# Side-chain swaps in a nanobody against the thioester hydrolase YbgC

The target is the acyl-CoA thioester hydrolase YbgC from Planctomycetota.

Target sequence: MLRQHSIEIRVRYDECDPMGFVHHSRFLQYFEMGRTELLRASGGNYREMEEAGQLVVVVRVDCRYRRPACYDDLLRLETEITGVTAGKIMHQYHLYRDQELLVQADVTLAVIDREGQIQRVPEFLRTAFSADQSP

Starting nanobody, numbered sequentially along the chain: QVQLVETGGGLVQPGGSLRLSCTASGYTEIAEEDNWVRQAPGKGLEWLSGISRDGKNTYYVDSVKGRFTISRDNAKNTLYLQMNSLQPDDTAVYFCARMYEIEEGVKEVYWGQGTQVTVSS

Nothing here is measured in a laboratory: the structures and the effect of each swap are computed predictions.

1. The first mutant, Y59→K, replaces a CDR2 tyrosine that lies against target H23 and hydrogen-bonds to it. Placed in the starting design, which is the incumbent until bettered, the swap shifts predicted binding unfavorably. No reliable pose emerges. Lysine may suffer for trading a ring for a positive charge near target R26.

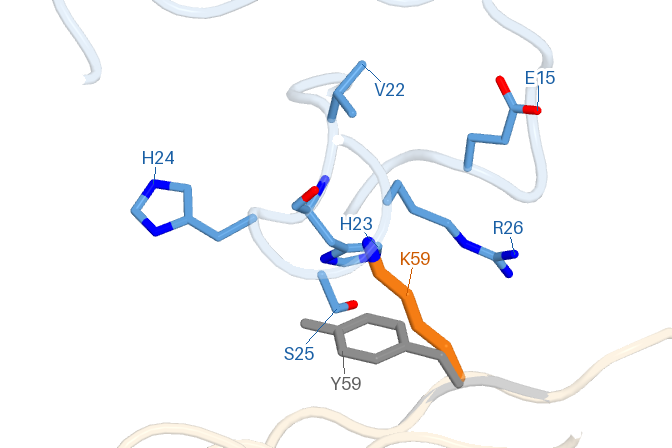
Y59→K overlaid on the incumbent's pose, with the old side chain gray, the new one orange and target residues, including H23 and R26, blue. The close-ups each come from a single predicted structure, whose polar contacts are dashed; some don't hold up in repeat predictions, and the text doesn't count them.

2. G105→K gives a side chain to a CDR3 glycine whose backbone hydrogen-bonds to that of target C63. The mutant is expected to bind about on par with the incumbent, which stays. Its placement is uncertain, and the long, charged side chain appears to bring no net benefit.

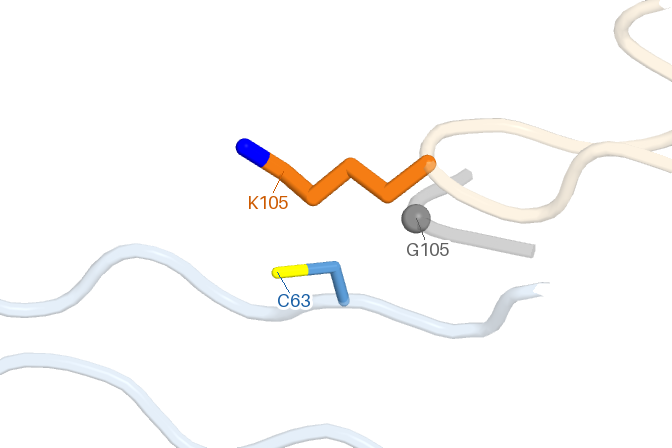
G105→K beside target C63.

3. Y59→L/I102→W alters both the tyrosine on target H23 and a CDR3 isoleucine that grazes target R60. Predicted affinity is reduced. With no dependable model of the complex, the loss cannot be divided between the swaps.

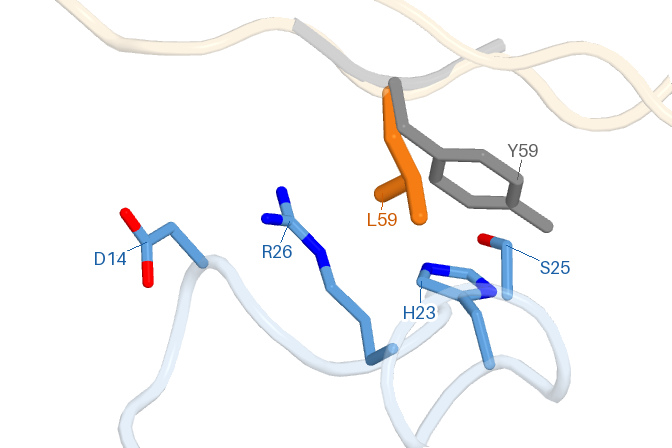
Y59→L on the incumbent's pose, near target H23, S25 and R26.

4. E33→K/I102→W/E108→I changes a CDR1 glutamate that brushes target H24 and S25, the isoleucine beside target R60, and a CDR3 glutamate salt-bridged to that arginine. Of incumbent and mutant, the better predicted binder is the incumbent. The mutant has no trustworthy pose. Isoleucine cannot keep the salt bridge, but any of the three swaps could be responsible.

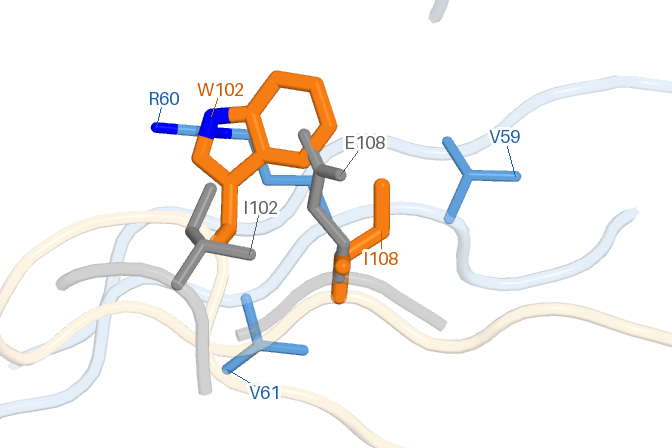
E108→I and I102→W on the incumbent's pose, with target V59, R60 and V61.

5. V109→K replaces a CDR3 valine that rests on target V58 and V59 and shares a backbone hydrogen bond with the latter. There is reason to expect weaker binding. The complex is not confidently modelled, but a charge would probably be costly to bury against two valines.

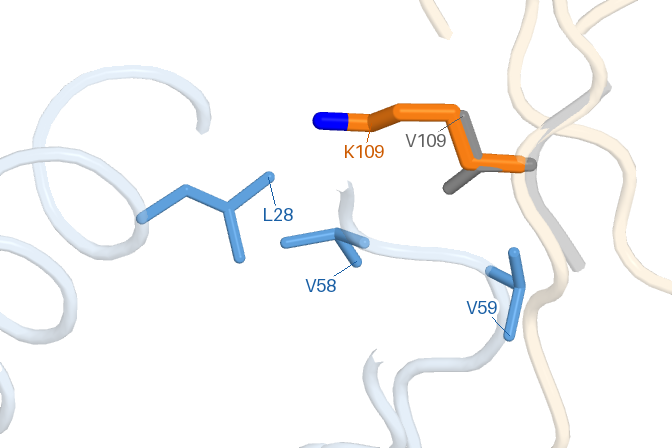
V109→K on the incumbent's pose, facing target L28, V58 and V59.

6. G105→M returns to the glycine paired with the backbone of target C63. The swap shifts modelled binding favorably, and this mutant becomes the incumbent. M105 keeps the hydrogen bond and also lies against target R64. An uncharged side chain can plausibly cover the arginine's hydrocarbon stem without the repulsion that lysine would meet.

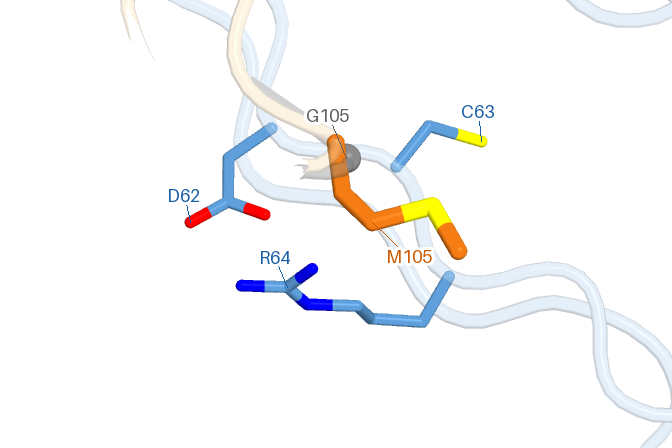
G105→M alongside target D62, C63 and R64.

7. E33→T shortens and neutralizes the glutamate in light contact with target H24 and S25. The mutant is predicted to bind far more weakly than the incumbent. No convincing pose results, and so slight an original contact does not explain so large a loss.

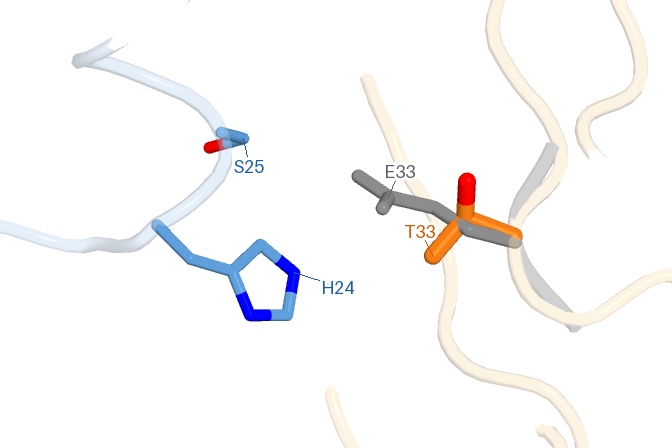
E33→T on the incumbent's pose, next to target H24 and S25.

8. Y59→L/M105→F exchanges the tyrosine resting on target H23 and the methionine on target R64. Computed affinity improves, and both swaps are carried forward. L59 now leans on target R26, while F105 retains the backbone bond to target C63 and the contact with R64. A flat ring may suit the arginine better than methionine does, though neither swap is tested alone.

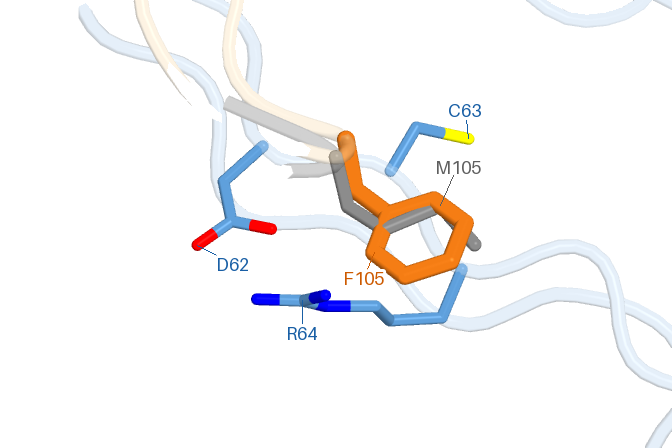
M105→F with target D62, C63 and R64.

9. N57→R/F105→G/V109→L changes a CDR2 asparagine that skims target H23, the phenylalanine at target C63 and R64, and the valine on target V58 and V59. Neither design is clearly the better predicted binder, so the incumbent stays. The mutant, however, sits differently. L109 meets target H24 and Y65 and takes over the backbone bond to C63, G105 only grazes target Y65 and R66, and R57 has no lasting partner. CDR3 seems to have slid along the target's strand, so the tie says little about these swaps in the original pose.

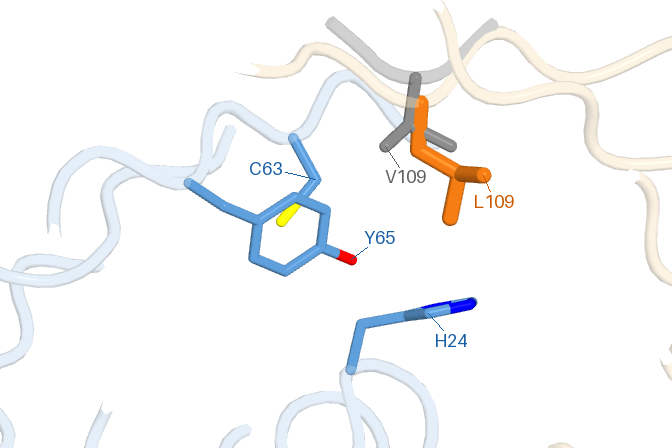
V109→L with target H24, C63 and Y65, the incumbent overlaid on the mutant's pose.

10. E108→V/V109→M replaces the glutamate bridged to target R60 and the valine on target V58 and V59. Binding can be expected to become much weaker. The mutant cannot be placed reliably. A lost charge pair, crowding by the longer methionine, or both may account for the drop.

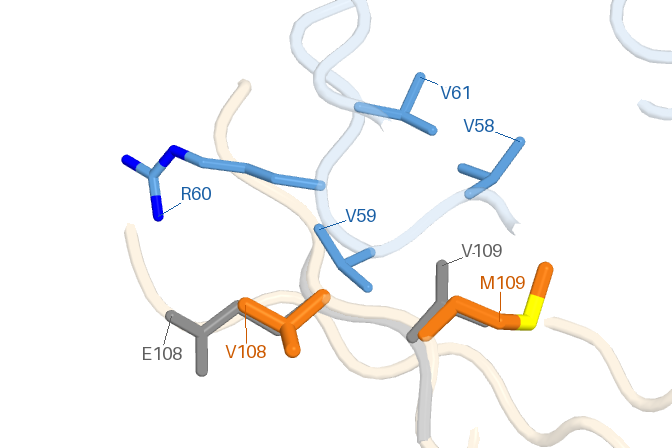
E108→V and V109→M on the incumbent's pose, along target V58 to V61.

11. N57→D/L59→N/E108→R alters the asparagine near target H23, the leucine on target R26 and the glutamate paired with target R60. Together the swaps shift predicted binding sharply for the worse. No firm pose is found. Setting arginine opposite arginine is a likely penalty, although the CDR2 swaps may contribute.

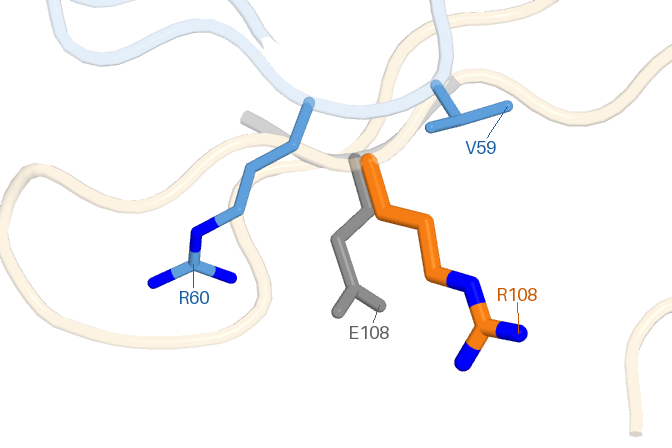
E108→R on the incumbent's pose, by target V59 and R60.

12. E108→L changes only the salt-bridge partner of target R60. The mutant is expected to show much weaker binding than the incumbent. Its pose is unresolved, but because leucine is close to glutamate in size, the missing carboxylate is the probable cause. This fits the losses in the earlier mutants lacking E108.

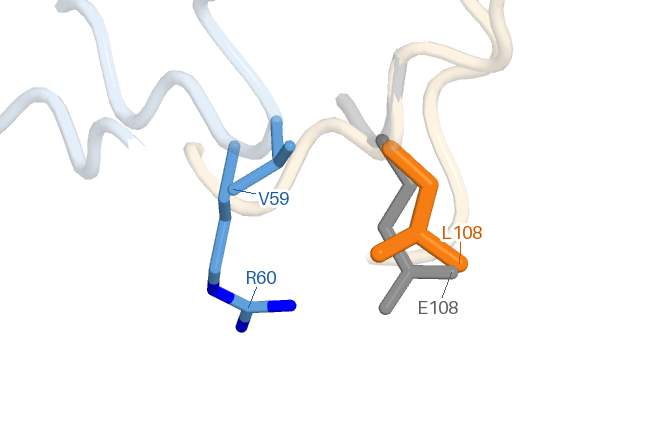
E108→L on the incumbent's pose, by target V59 and R60.

13. K107→E reverses the charge of a CDR3 residue whose backbone pairs with target V61. Modelled affinity is reduced. E107 keeps the same hydrogen bond, so the contacts leave the loss unexplained. One possibility is that an already acidic loop tolerates another negative charge poorly.

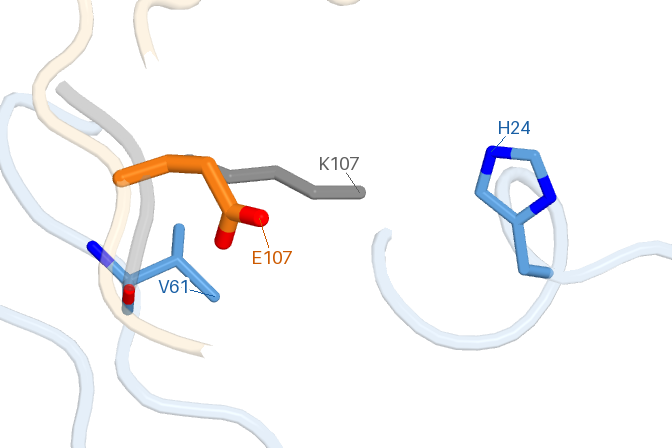
K107→E with target H24 and V61.

14. M99→F/V109→L enlarges two CDR3 residues, the methionine against target L28 and the valine against target V58 and V59. The better predicted binder, by a wide margin, is the incumbent. The mutant lacks a credible pose. This hydrophobic patch may have little room for extra bulk, though neither swap can be singled out.

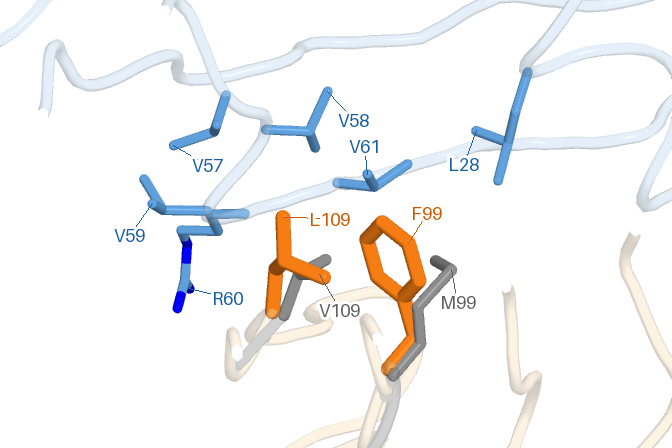
M99→F and V109→L on the incumbent's pose, with target L28 and V57 to V61.

15. I102→W, now alone, replaces the isoleucine at the edge of target R60. There is reason to expect far weaker binding. No secure placement emerges, and the large indole may crowd the interface or distort CDR3. This swap could therefore have contributed to the losses in mutants 3 and 4.

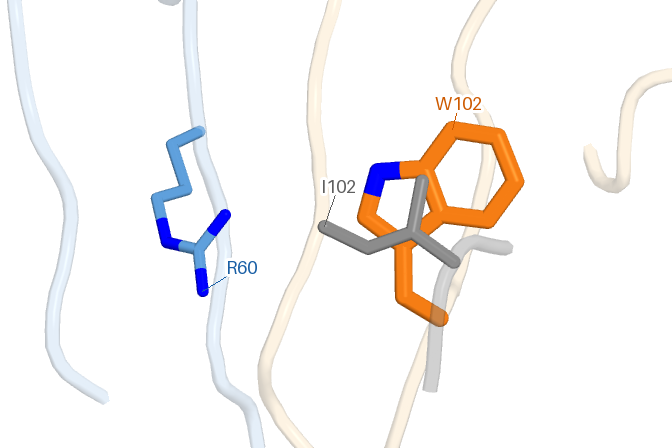
I102→W on the incumbent's pose, near target R60.

16. N57→Y puts a ring in place of the asparagine that scarcely reaches target H23. The swap shifts predicted binding favorably and joins the incumbent. Y57 now lies against that histidine, presumably because its longer, flatter side chain spans a gap that asparagine leaves open.

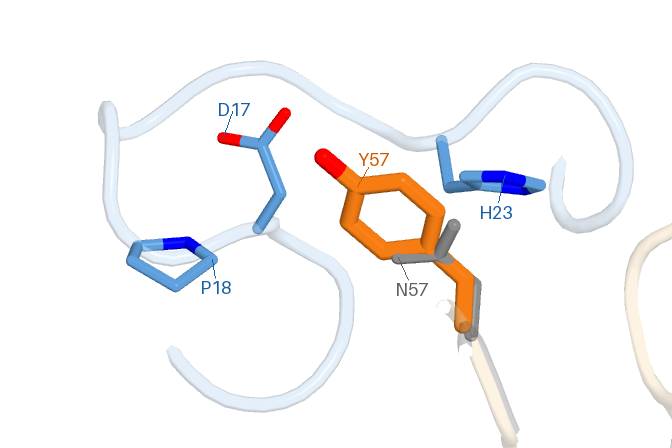
N57→Y with target D17, P18 and H23.

17. N35→Q/K56→S/L59→Y changes a CDR1 and a CDR2 residue, neither in sustained contact with the target, along with the leucine on target R26. The mutant is expected to bind more strongly than the incumbent, and replaces it. Y59 rests on target R26 and hydrogen-bonds to target Q29, Q35 lightly touches target S25, L28 and Q29, and S56 has no regular partner. Elsewhere, binder E33 settles against target H24, binder W47 hydrogen-bonds to target E32, and binder F95 meets target L55. These scattered gains suggest closer seating overall, for which no single swap can be credited.

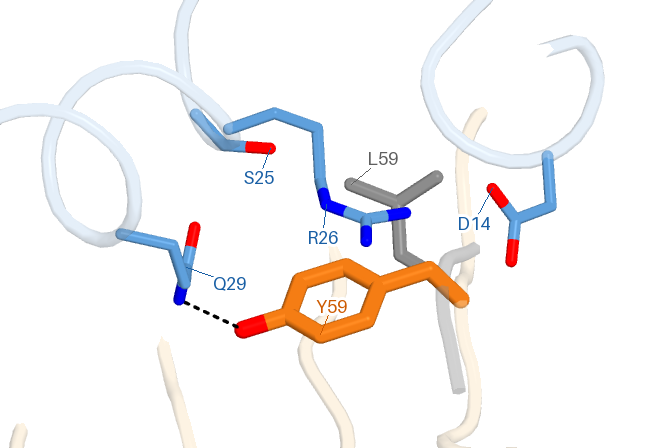
L59→Y among target D14, S25, R26 and Q29.

Mutant 17 is the best design of the series and is predicted to bind far better than the start, from which it differs by N35→Q/K56→S/N57→Y/G105→F.

Final sequence: QVQLVETGGGLVQPGGSLRLSCTASGYTEIAEEDQWVRQAPGKGLEWLSGISRDGSYTYYVDSVKGRFTISRDNAKNTLYLQMNSLQPDDTAVYFCARMYEIEEFVKEVYWGQGTQVTVSS

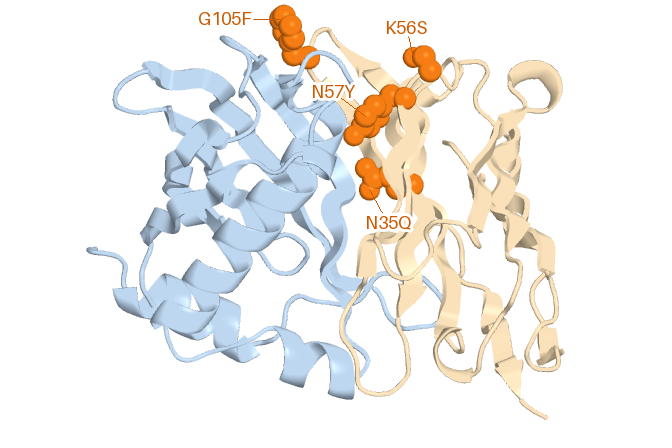
The final complex, with the target pale blue, the binder pale orange and side chains that differ from the start as orange spheres.

The predictions favor a binder whose CDR3 runs along the target's strand, with binder positions 105, 107 and 109 forming backbone hydrogen bonds to target C63, V61 and V59. Along this stretch they prefer a large nonpolar residue at 105 against target R64, lysine over glutamate at 107, and a compact valine at 109. Binder M99 and W111 cover target L28 and V57, while framework Q39, L45 and F95 gather around target L55. Glutamate is favored at binder position 108, although its salt bridge to target R60 is not among the final contacts.

Outside CDR3, the preferred binder has tyrosine at 57 on target H23, tyrosine at 59 on target R26 and Q29, and glutamate at 33, which in the final model hydrogen-bonds to target H24. Leucine can also serve at 59 alongside F105. The predictions disfavor lysine at binder positions 59 and 109, threonine at 33, tryptophan at 102, and loss of the acid at 108.